Tuning a minibinder against a Pontibacter STAS/SEC14 protein

The target is a STAS/SEC14 domain-containing protein from Pontibacter: MRTKTFEKVLDSEYVTIRHCPDERLLWNEWKGAIPSGKLRAAVRFASEYVAANNIELILADFSRMHAPSREDQVWIARTGARILQHSKLRKVANLTSSDIFGQIALETIYDIAAETPLPCEVRNFISEQSAAEWLYSKER

The starting minibinder is: QRYDVDLDDPRLSPAGRRALRLFLARAHFQEYYGGDAAAMSPEDLARFRRQMKKFLGATDAEVDEVLRQ

Modelled complex:
């Protein structure tokens, strides 16, 4: 990640979204206990951005984010999948924390999202280096 | 809600580790599912059981105990 040129497309107390146009890559950093309305708005923005800008790769960093409520997890899963199902997205690497409830929340979101066929492969990582290696690998 | 605890702490006795697993499973059940097993779909129940086993190392008996609360 450090050798890539990024531009910020959203930057708030809770979320920073960076785009590397050369790589068709979005790098999303989520922080803290995000209020429901702000979380949903940011997720919708990021999902629509992916669809509108032919994003193929996402690094989603949840390592500093608190698990959202059940209602928000369901909403995120269904809204994200609906917007992303026809996108160019190929790979999503999620950075997780040691927080077990955060890990459970992420799995729940993707379990629900799987109700909709997505064009991408999703993998979870603890290490940004491992995530970057996979994002740029030829593995399927 | 975050808890600053470690299930793999070697200082925990087996009884202490079991108590901590049940505490965390109950916390998730309460916070995510409202503590109400009767309101959970069969899919929700299966997901809860799988996740408590996967992430906390809970047994089926321990999951059943949490759901009966």

Every structure and binding outcome here is computed, and none is measured.

The first mutant combines p.Tyr32Phe and p.Tyr33His in the binder's first helix, where both tyrosines rest against the target's Arg70. True or false: compared with the starting design, predicted binding changes very little? False; it improves greatly. Phe32 settles against the target's Ala67 and Phe101, while His33 only grazes Arg70. The binder's Arg2 also gains polar contacts with the target's Ser63, Ser97 and Asp99. Losing a hydroxyl may suit ring 32 to a nonpolar patch, but neither mutation is tested alone. This design becomes the template, the best so far and the basis for further mutations.

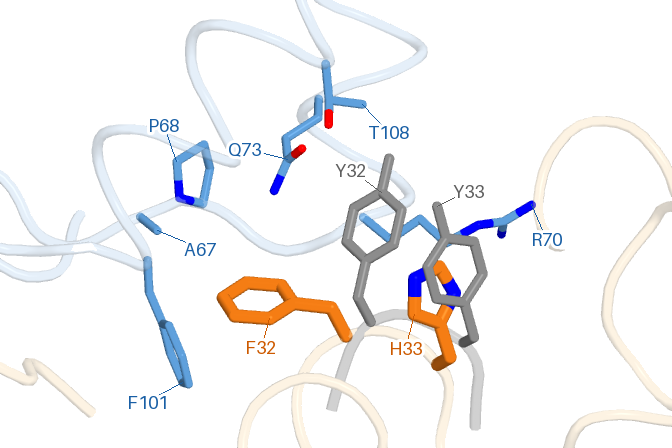
The p.Tyr32Phe and p.Tyr33His sites, with old side chains gray, new ones orange, and target residues including Ala67, Arg70 and Phe101 blue. The close-ups each come from a single predicted structure, whose polar contacts are dashed; some don't hold up in repeat predictions, and the text doesn't count them.

In the binder's second helix, Gln51 touches the target's Ile104 and hydrogen-bonds to Glu107 and Thr108, while Lys54 forms a salt bridge with that same glutamate. So if I introduce p.Gln51Asn and p.Lys54Ser, does predicted binding go down? Yes, it drops sharply. The binder can no longer be placed reliably on the target. Both replacements are shorter and serine has no charge, so they plausibly lose their hold on Glu107.

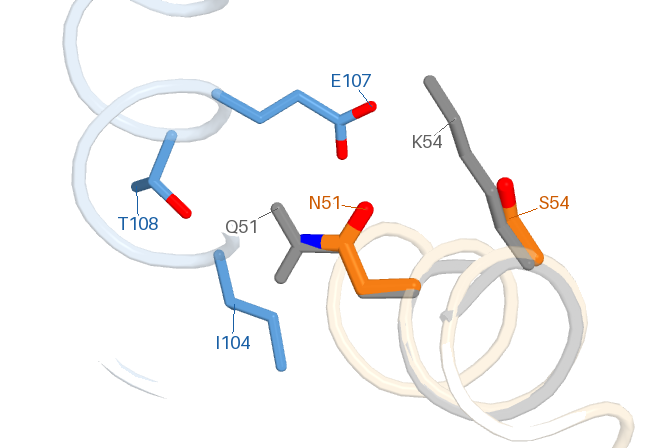
The p.Gln51Asn and p.Lys54Ser mutant laid onto the template's pose, beside target residues Ile104, Glu107 and Thr108.

Ala27, in the binder's first helix, sits against the target's Phe101. Where does p.Ala27Asp land relative to the template? Far below it in the predictions, with no trustworthy bound arrangement. Pressing a carboxylate against a nonpolar ring probably strips away water without supplying a polar partner.

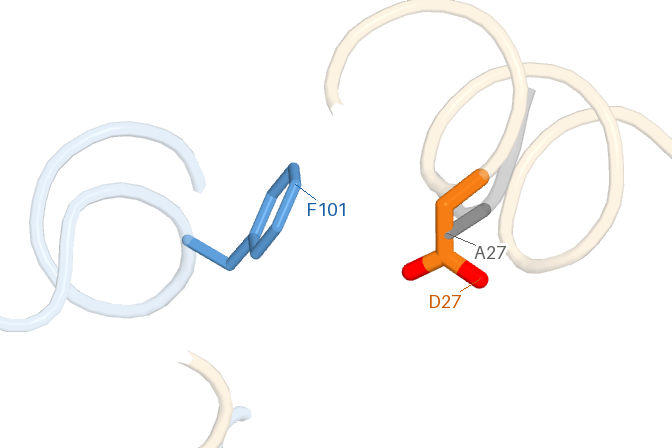
The p.Ala27Asp site beside the target's Phe101.

Nearby, the binder's Leu24 only brushes the target's Phe101. Is predicted binding enhanced by p.Leu24Phe? No, it is greatly diminished. The new ring hardly reaches Phe101 either, and the binder's Arg2 loses contact with the target's Ser63, His66 and Ser97. The extra bulk may disturb the binder's own packing, but the local contacts do not explain the drop.

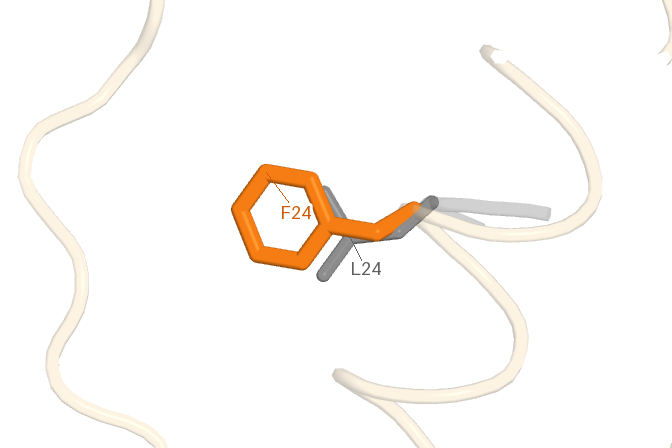
The p.Leu24Phe site, with no target residue close enough to draw.

Arg47, in the binder's second helix, leans on the target's Thr108 and forms a salt bridge with Asp111. Does p.Arg47His weaken the modelled interaction? Yes, it does. Histidine keeps the Thr108 contact but offers Asp111 a hydrogen bond in place of the salt bridge. Losing the charge pair is a likely cost, although contacts also shift elsewhere, including around the binder's Arg2.

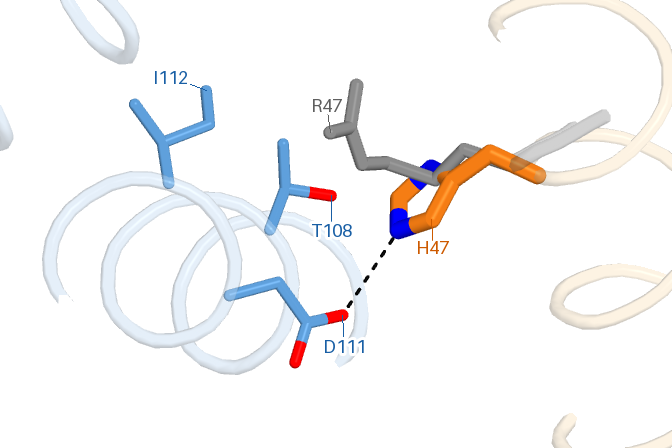
The p.Arg47His site with target residues Thr108, Asp111 and Ile112.

The template's Phe32 lies against the target's Ala67 and Phe101. True or false: p.Phe32Leu changes predicted binding very little? False; it deteriorates badly, and no dependable complex emerges. Leucine is also hydrophobic, so this spot seems to need the size or flat shape of a ring.

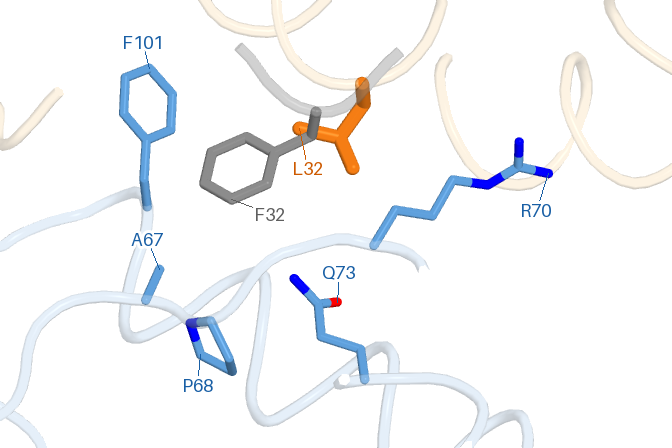
The p.Phe32Leu site with target residues including Ala67, Arg70 and Phe101.

The binder's Ala27 touches the target's Phe101, and its Phe55, in the second helix, meets the target's Gln103, Ile104 and Glu107. If I introduce p.Ala27Phe and p.Phe55Tyr, does predicted binding go down? Yes, steeply. Both positions keep their partners, and Tyr55 even adds a hydrogen bond to Glu107, but the binder's Arg2 loses contacts. A large ring at 27 may nudge the binder out of place, though either mutation could be responsible.

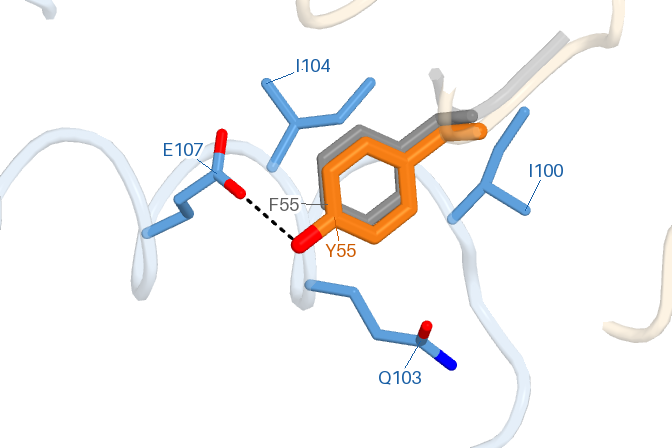
The p.Phe55Tyr site with target residues Ile100, Gln103, Ile104 and Glu107.

Arg2, in the binder's N-terminal loop, hydrogen-bonds to the target's Ser97 and the backbone of Ser63, touches His66 and pairs with the charge of Asp99. Where does p.Arg2Ile land relative to the template? Below it, by prediction. Isoleucine finds no lasting partner, and the binder's Tyr3 loses its backbone hydrogen bond to Asp99. A short, nonpolar side chain seems a poor match for this polar region.

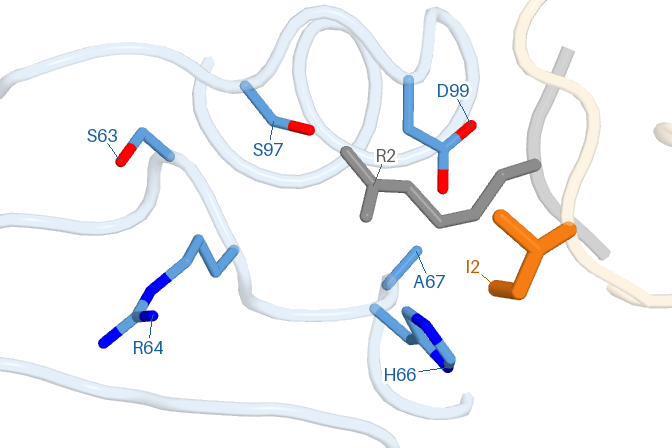
The p.Arg2Ile site with target residues including Ser63, His66, Ser97 and Asp99.

Back at the target's Phe101, the binder's Leu24 makes glancing contact and Ala27 sits snugly. Is predicted binding enhanced by p.Leu24Phe together with p.Ala27Glu? No, it is much diminished. Both new side chains press against Phe101, while the binder's Arg2 again loses contacts. Since p.Leu24Phe is very costly alone, the glutamate's share is unclear. Still, every mutant that enlarges residue 27 fares badly, which suggests limited room.

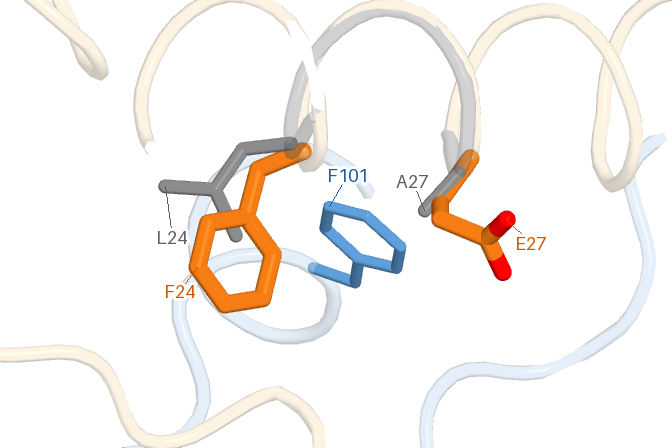
The p.Leu24Phe and p.Ala27Glu sites around the target's Phe101.

The binder's Arg2 and Arg50 form salt bridges with the target's Asp99 and Asp111, respectively. Does combining p.Arg2Met with p.Arg50Lys weaken the modelled interaction? Yes, it weakens it. Met2 touches the target's His66 and Asp99 but lacks arginine's polar bonds, and Lys50, in the second helix, makes no consistent contact. Arginine's reach and hydrogen-bonding tip may matter at both sites, but the effects cannot be separated.

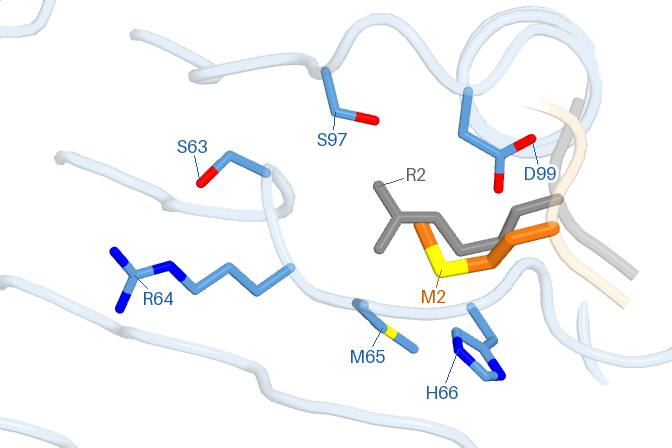
The p.Arg2Met site with target residues including Ser63, His66, Ser97 and Asp99.

The binder's Gln51 spans the target's Ile104, Glu107 and Thr108. True or false: p.Gln51Asn alone changes predicted binding very little? False; it deteriorates. Asn51 retains Ile104 and Thr108 but loses the hydrogen bond to Glu107, probably because it is one carbon shorter. The binder's Arg2 loses contacts too. The larger drop when p.Lys54Ser is included suggests that Lys54 makes its own contribution.

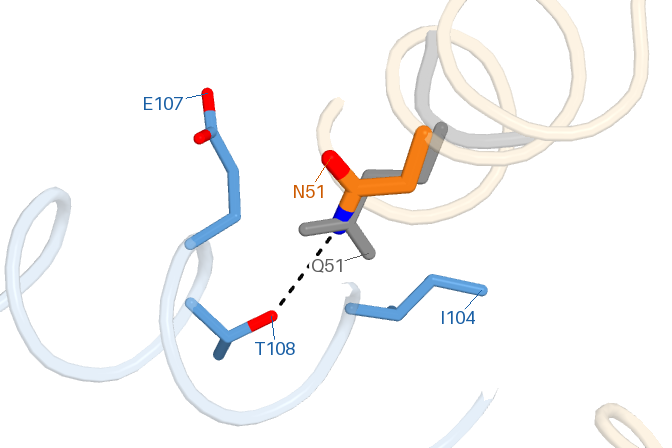
The p.Gln51Asn site with target residues Ile104, Glu107 and Thr108.

His28, in the binder's first helix, rests on the target's Phe101 and Ile104. So if I introduce p.His28Tyr, does predicted binding go down? No, it goes up. Tyrosine has the same partners, so the gain may come from a larger ring covering these hydrophobic side chains more fully. This mutant becomes the template.

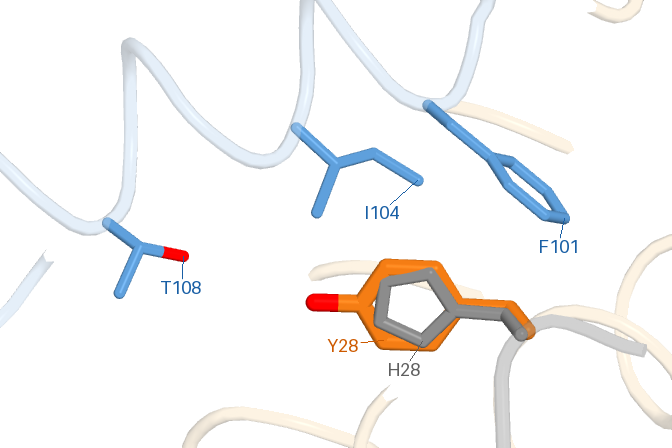
The p.His28Tyr site with target residues Phe101, Ile104 and Thr108.

Along the same binder helix, Glu31 skims the target's Phe101, and His33 scarcely reaches the target's Arg70. Where does the mutant with p.Glu31Arg and p.His33Tyr land relative to the template? Above it in the predictions. Arg31 hydrogen-bonds to the backbone of the target's Ala67, while Tyr33 lies against Arg70 and hydrogen-bonds to it. Longer reach could help at either position, and both mutations join the template. The return of Tyr33 also hints that the first mutant's gain comes from Phe32.

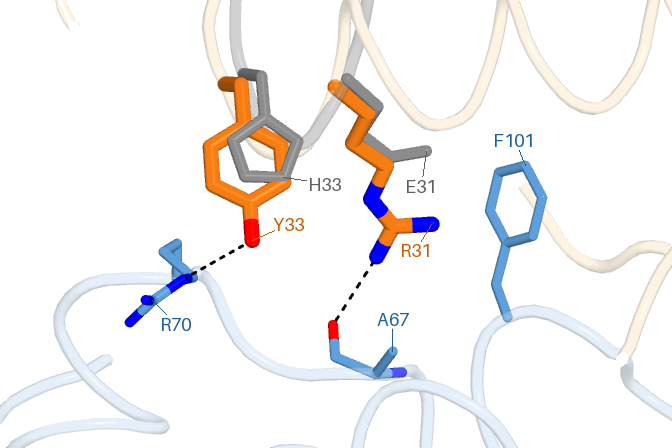
The p.Glu31Arg and p.His33Tyr sites with target residues Ala67, Arg70 and Phe101.

Tyr3, in the binder's N-terminal loop, touches the target's Phe101 and uses its backbone to hydrogen-bond with Asp99 and Ile100. Is predicted binding enhanced by p.Tyr3His? No, it is essentially unaltered, and the template keeps Tyr3. Histidine preserves these contacts, probably because backbone bonds depend little on the side chain. The binder's Arg2 loses contacts here without evident cost, a reason for caution in blaming earlier drops on similar losses.

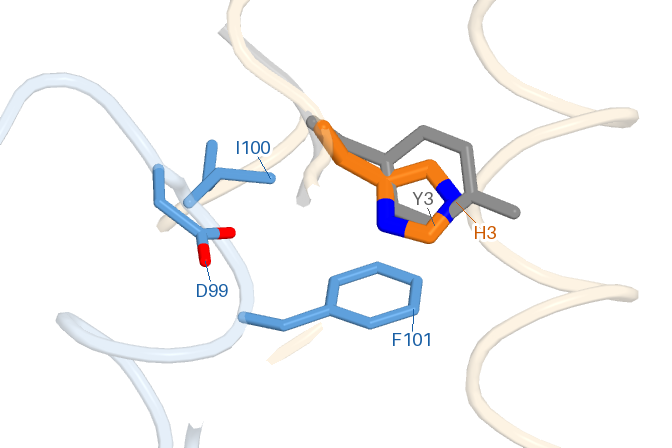
The p.Tyr3His site with target residues Asp99, Ile100 and Phe101.

Gln1, at the binder's tip, has no persistent contact with the target. Does p.Gln1Val weaken the modelled interaction? No, it is essentially unaffected. Valine finds no partner either, as expected for a position outside the interface, and the mutation is not kept.

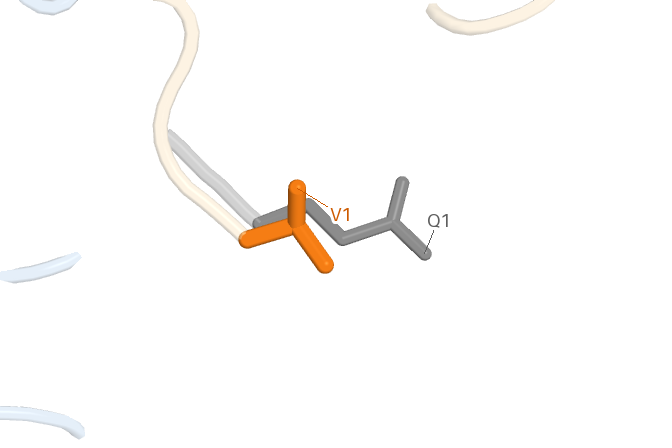
The p.Gln1Val site, with no target residue near enough to show.

Asp44, in the binder's second helix, forms a salt bridge with the target's Arg70. True or false: p.Asp44Trp changes predicted binding very little? False; it improves. Tryptophan spreads across the target's Arg70, Val74, Thr108 and Ile112. Arg70 trades its hydrogen bond with the binder's Tyr33 for one with the Phe32 backbone, and is no longer close to the like charge of the binder's Arg47. Burying this largely nonpolar surface probably outweighs the lost salt bridge. Trp44 enters the template.

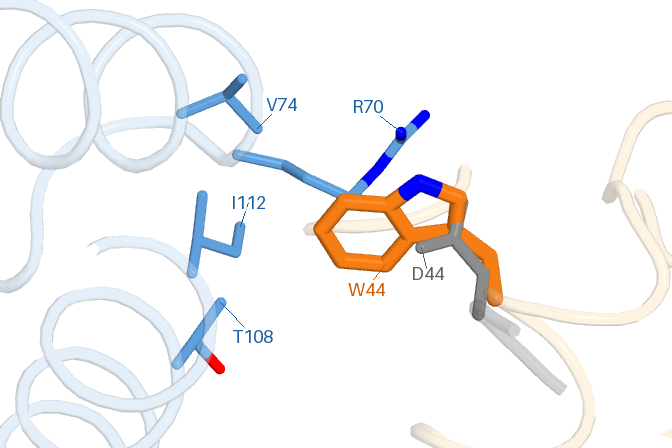
The p.Asp44Trp site with target residues Arg70, Val74, Thr108 and Ile112.

The binder's loop residue Asp4 hydrogen-bonds to the target's Ser98 and the backbone of Asp99, close to the latter's negative charge. If I introduce p.Asp4His, does predicted binding go down? No, it holds steady. Histidine keeps those bonds, touches Asp99 and removes the like-charge pairing, which suggests the repulsion costs little. The template retains Asp4.

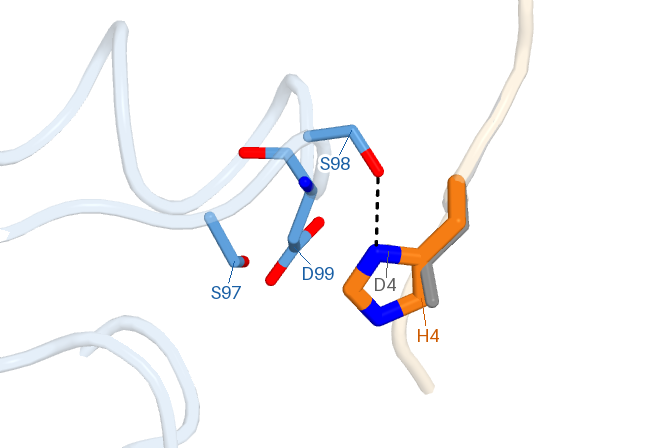
The p.Asp4His site with target residues Ser97, Ser98 and Asp99.

The binder's Tyr28 covers the target's Phe101 and Ile104, while its Phe32 meets the target's Ala67, Ser69 and Phe101. Where does the mutant with p.Tyr28His and p.Phe32Tyr, restoring both starting residues, land relative to the template? Far below it, by prediction. His28 keeps the same partners, and Tyr32 loses Ala67. The mutations are not separated here, but the result fits the earlier preference for Tyr28 and the idea that a hydroxyl sits poorly at 32.

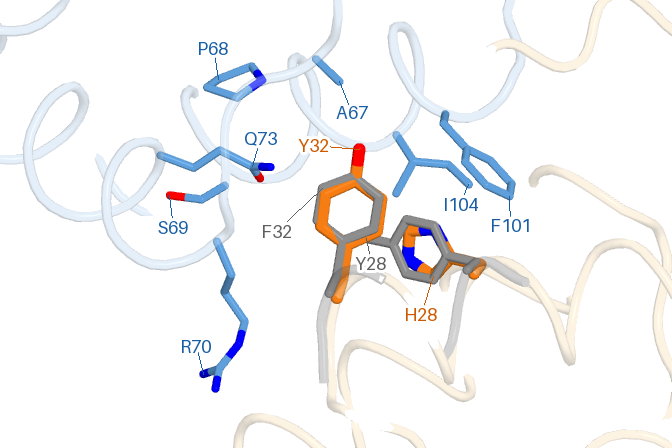
The p.Tyr28His and p.Phe32Tyr sites with target residues including Ala67, Ser69, Phe101 and Ile104.

The best design overall is therefore the template carrying p.His28Tyr, p.Glu31Arg, p.Tyr32Phe and p.Asp44Trp, with position 33 back at its original tyrosine. Its interface is modelled with confidence, and it is predicted to bind far better than the starting design.

Its sequence is: QRYDVDLDDPRLSPAGRRALRLFLARAYFQRFYGGDAAAMSPEWLARFRRQMKKFLGATDAEVDEVLRQ

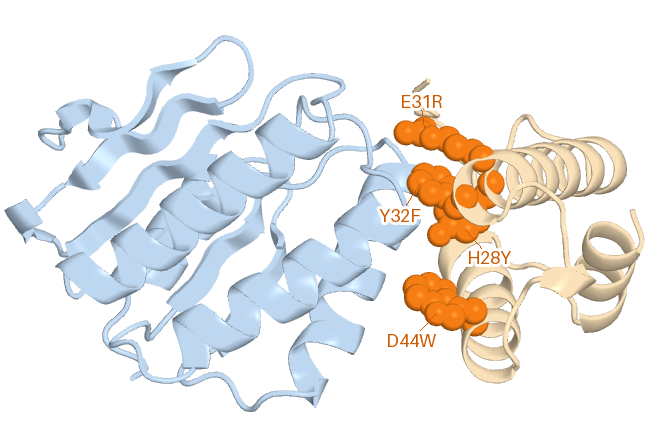
The whole final complex, with the target pale blue, the binder pale orange and side chains that differ from the start as orange spheres.

For this target, the predictions favor a close hydrophobic fit around its Ile100, Phe101 and Ile104. The binder supplies that with a small alanine at 27, tyrosine at 28, phenylalanines at 32 and 55, and leucine at 56. Tryptophan at 44 extends the covered surface toward the target's Val74 and Ile112. The binder's Arg31 and Tyr33, favored as a pair, reach the target's Ala67 backbone and Arg70.

Around that core, the predictions favor long polar side chains. Glutamine at 51, lysine at 54 and arginine at 50 address the target's acidic Glu107 and Asp111, and arginine at 2 suits the target loops around Ser63 and Ser97. Arginine also beats histidine at 47, though it is not among the final contacts. Binder positions 1, 3 and 4 tolerate the replacements tried. The changes to avoid, as modelled, are charge or bulk at 27, phenylalanine at 24, leucine and probably tyrosine at 32, nonpolar residues at 2, and shorter side chains facing the target's Glu107.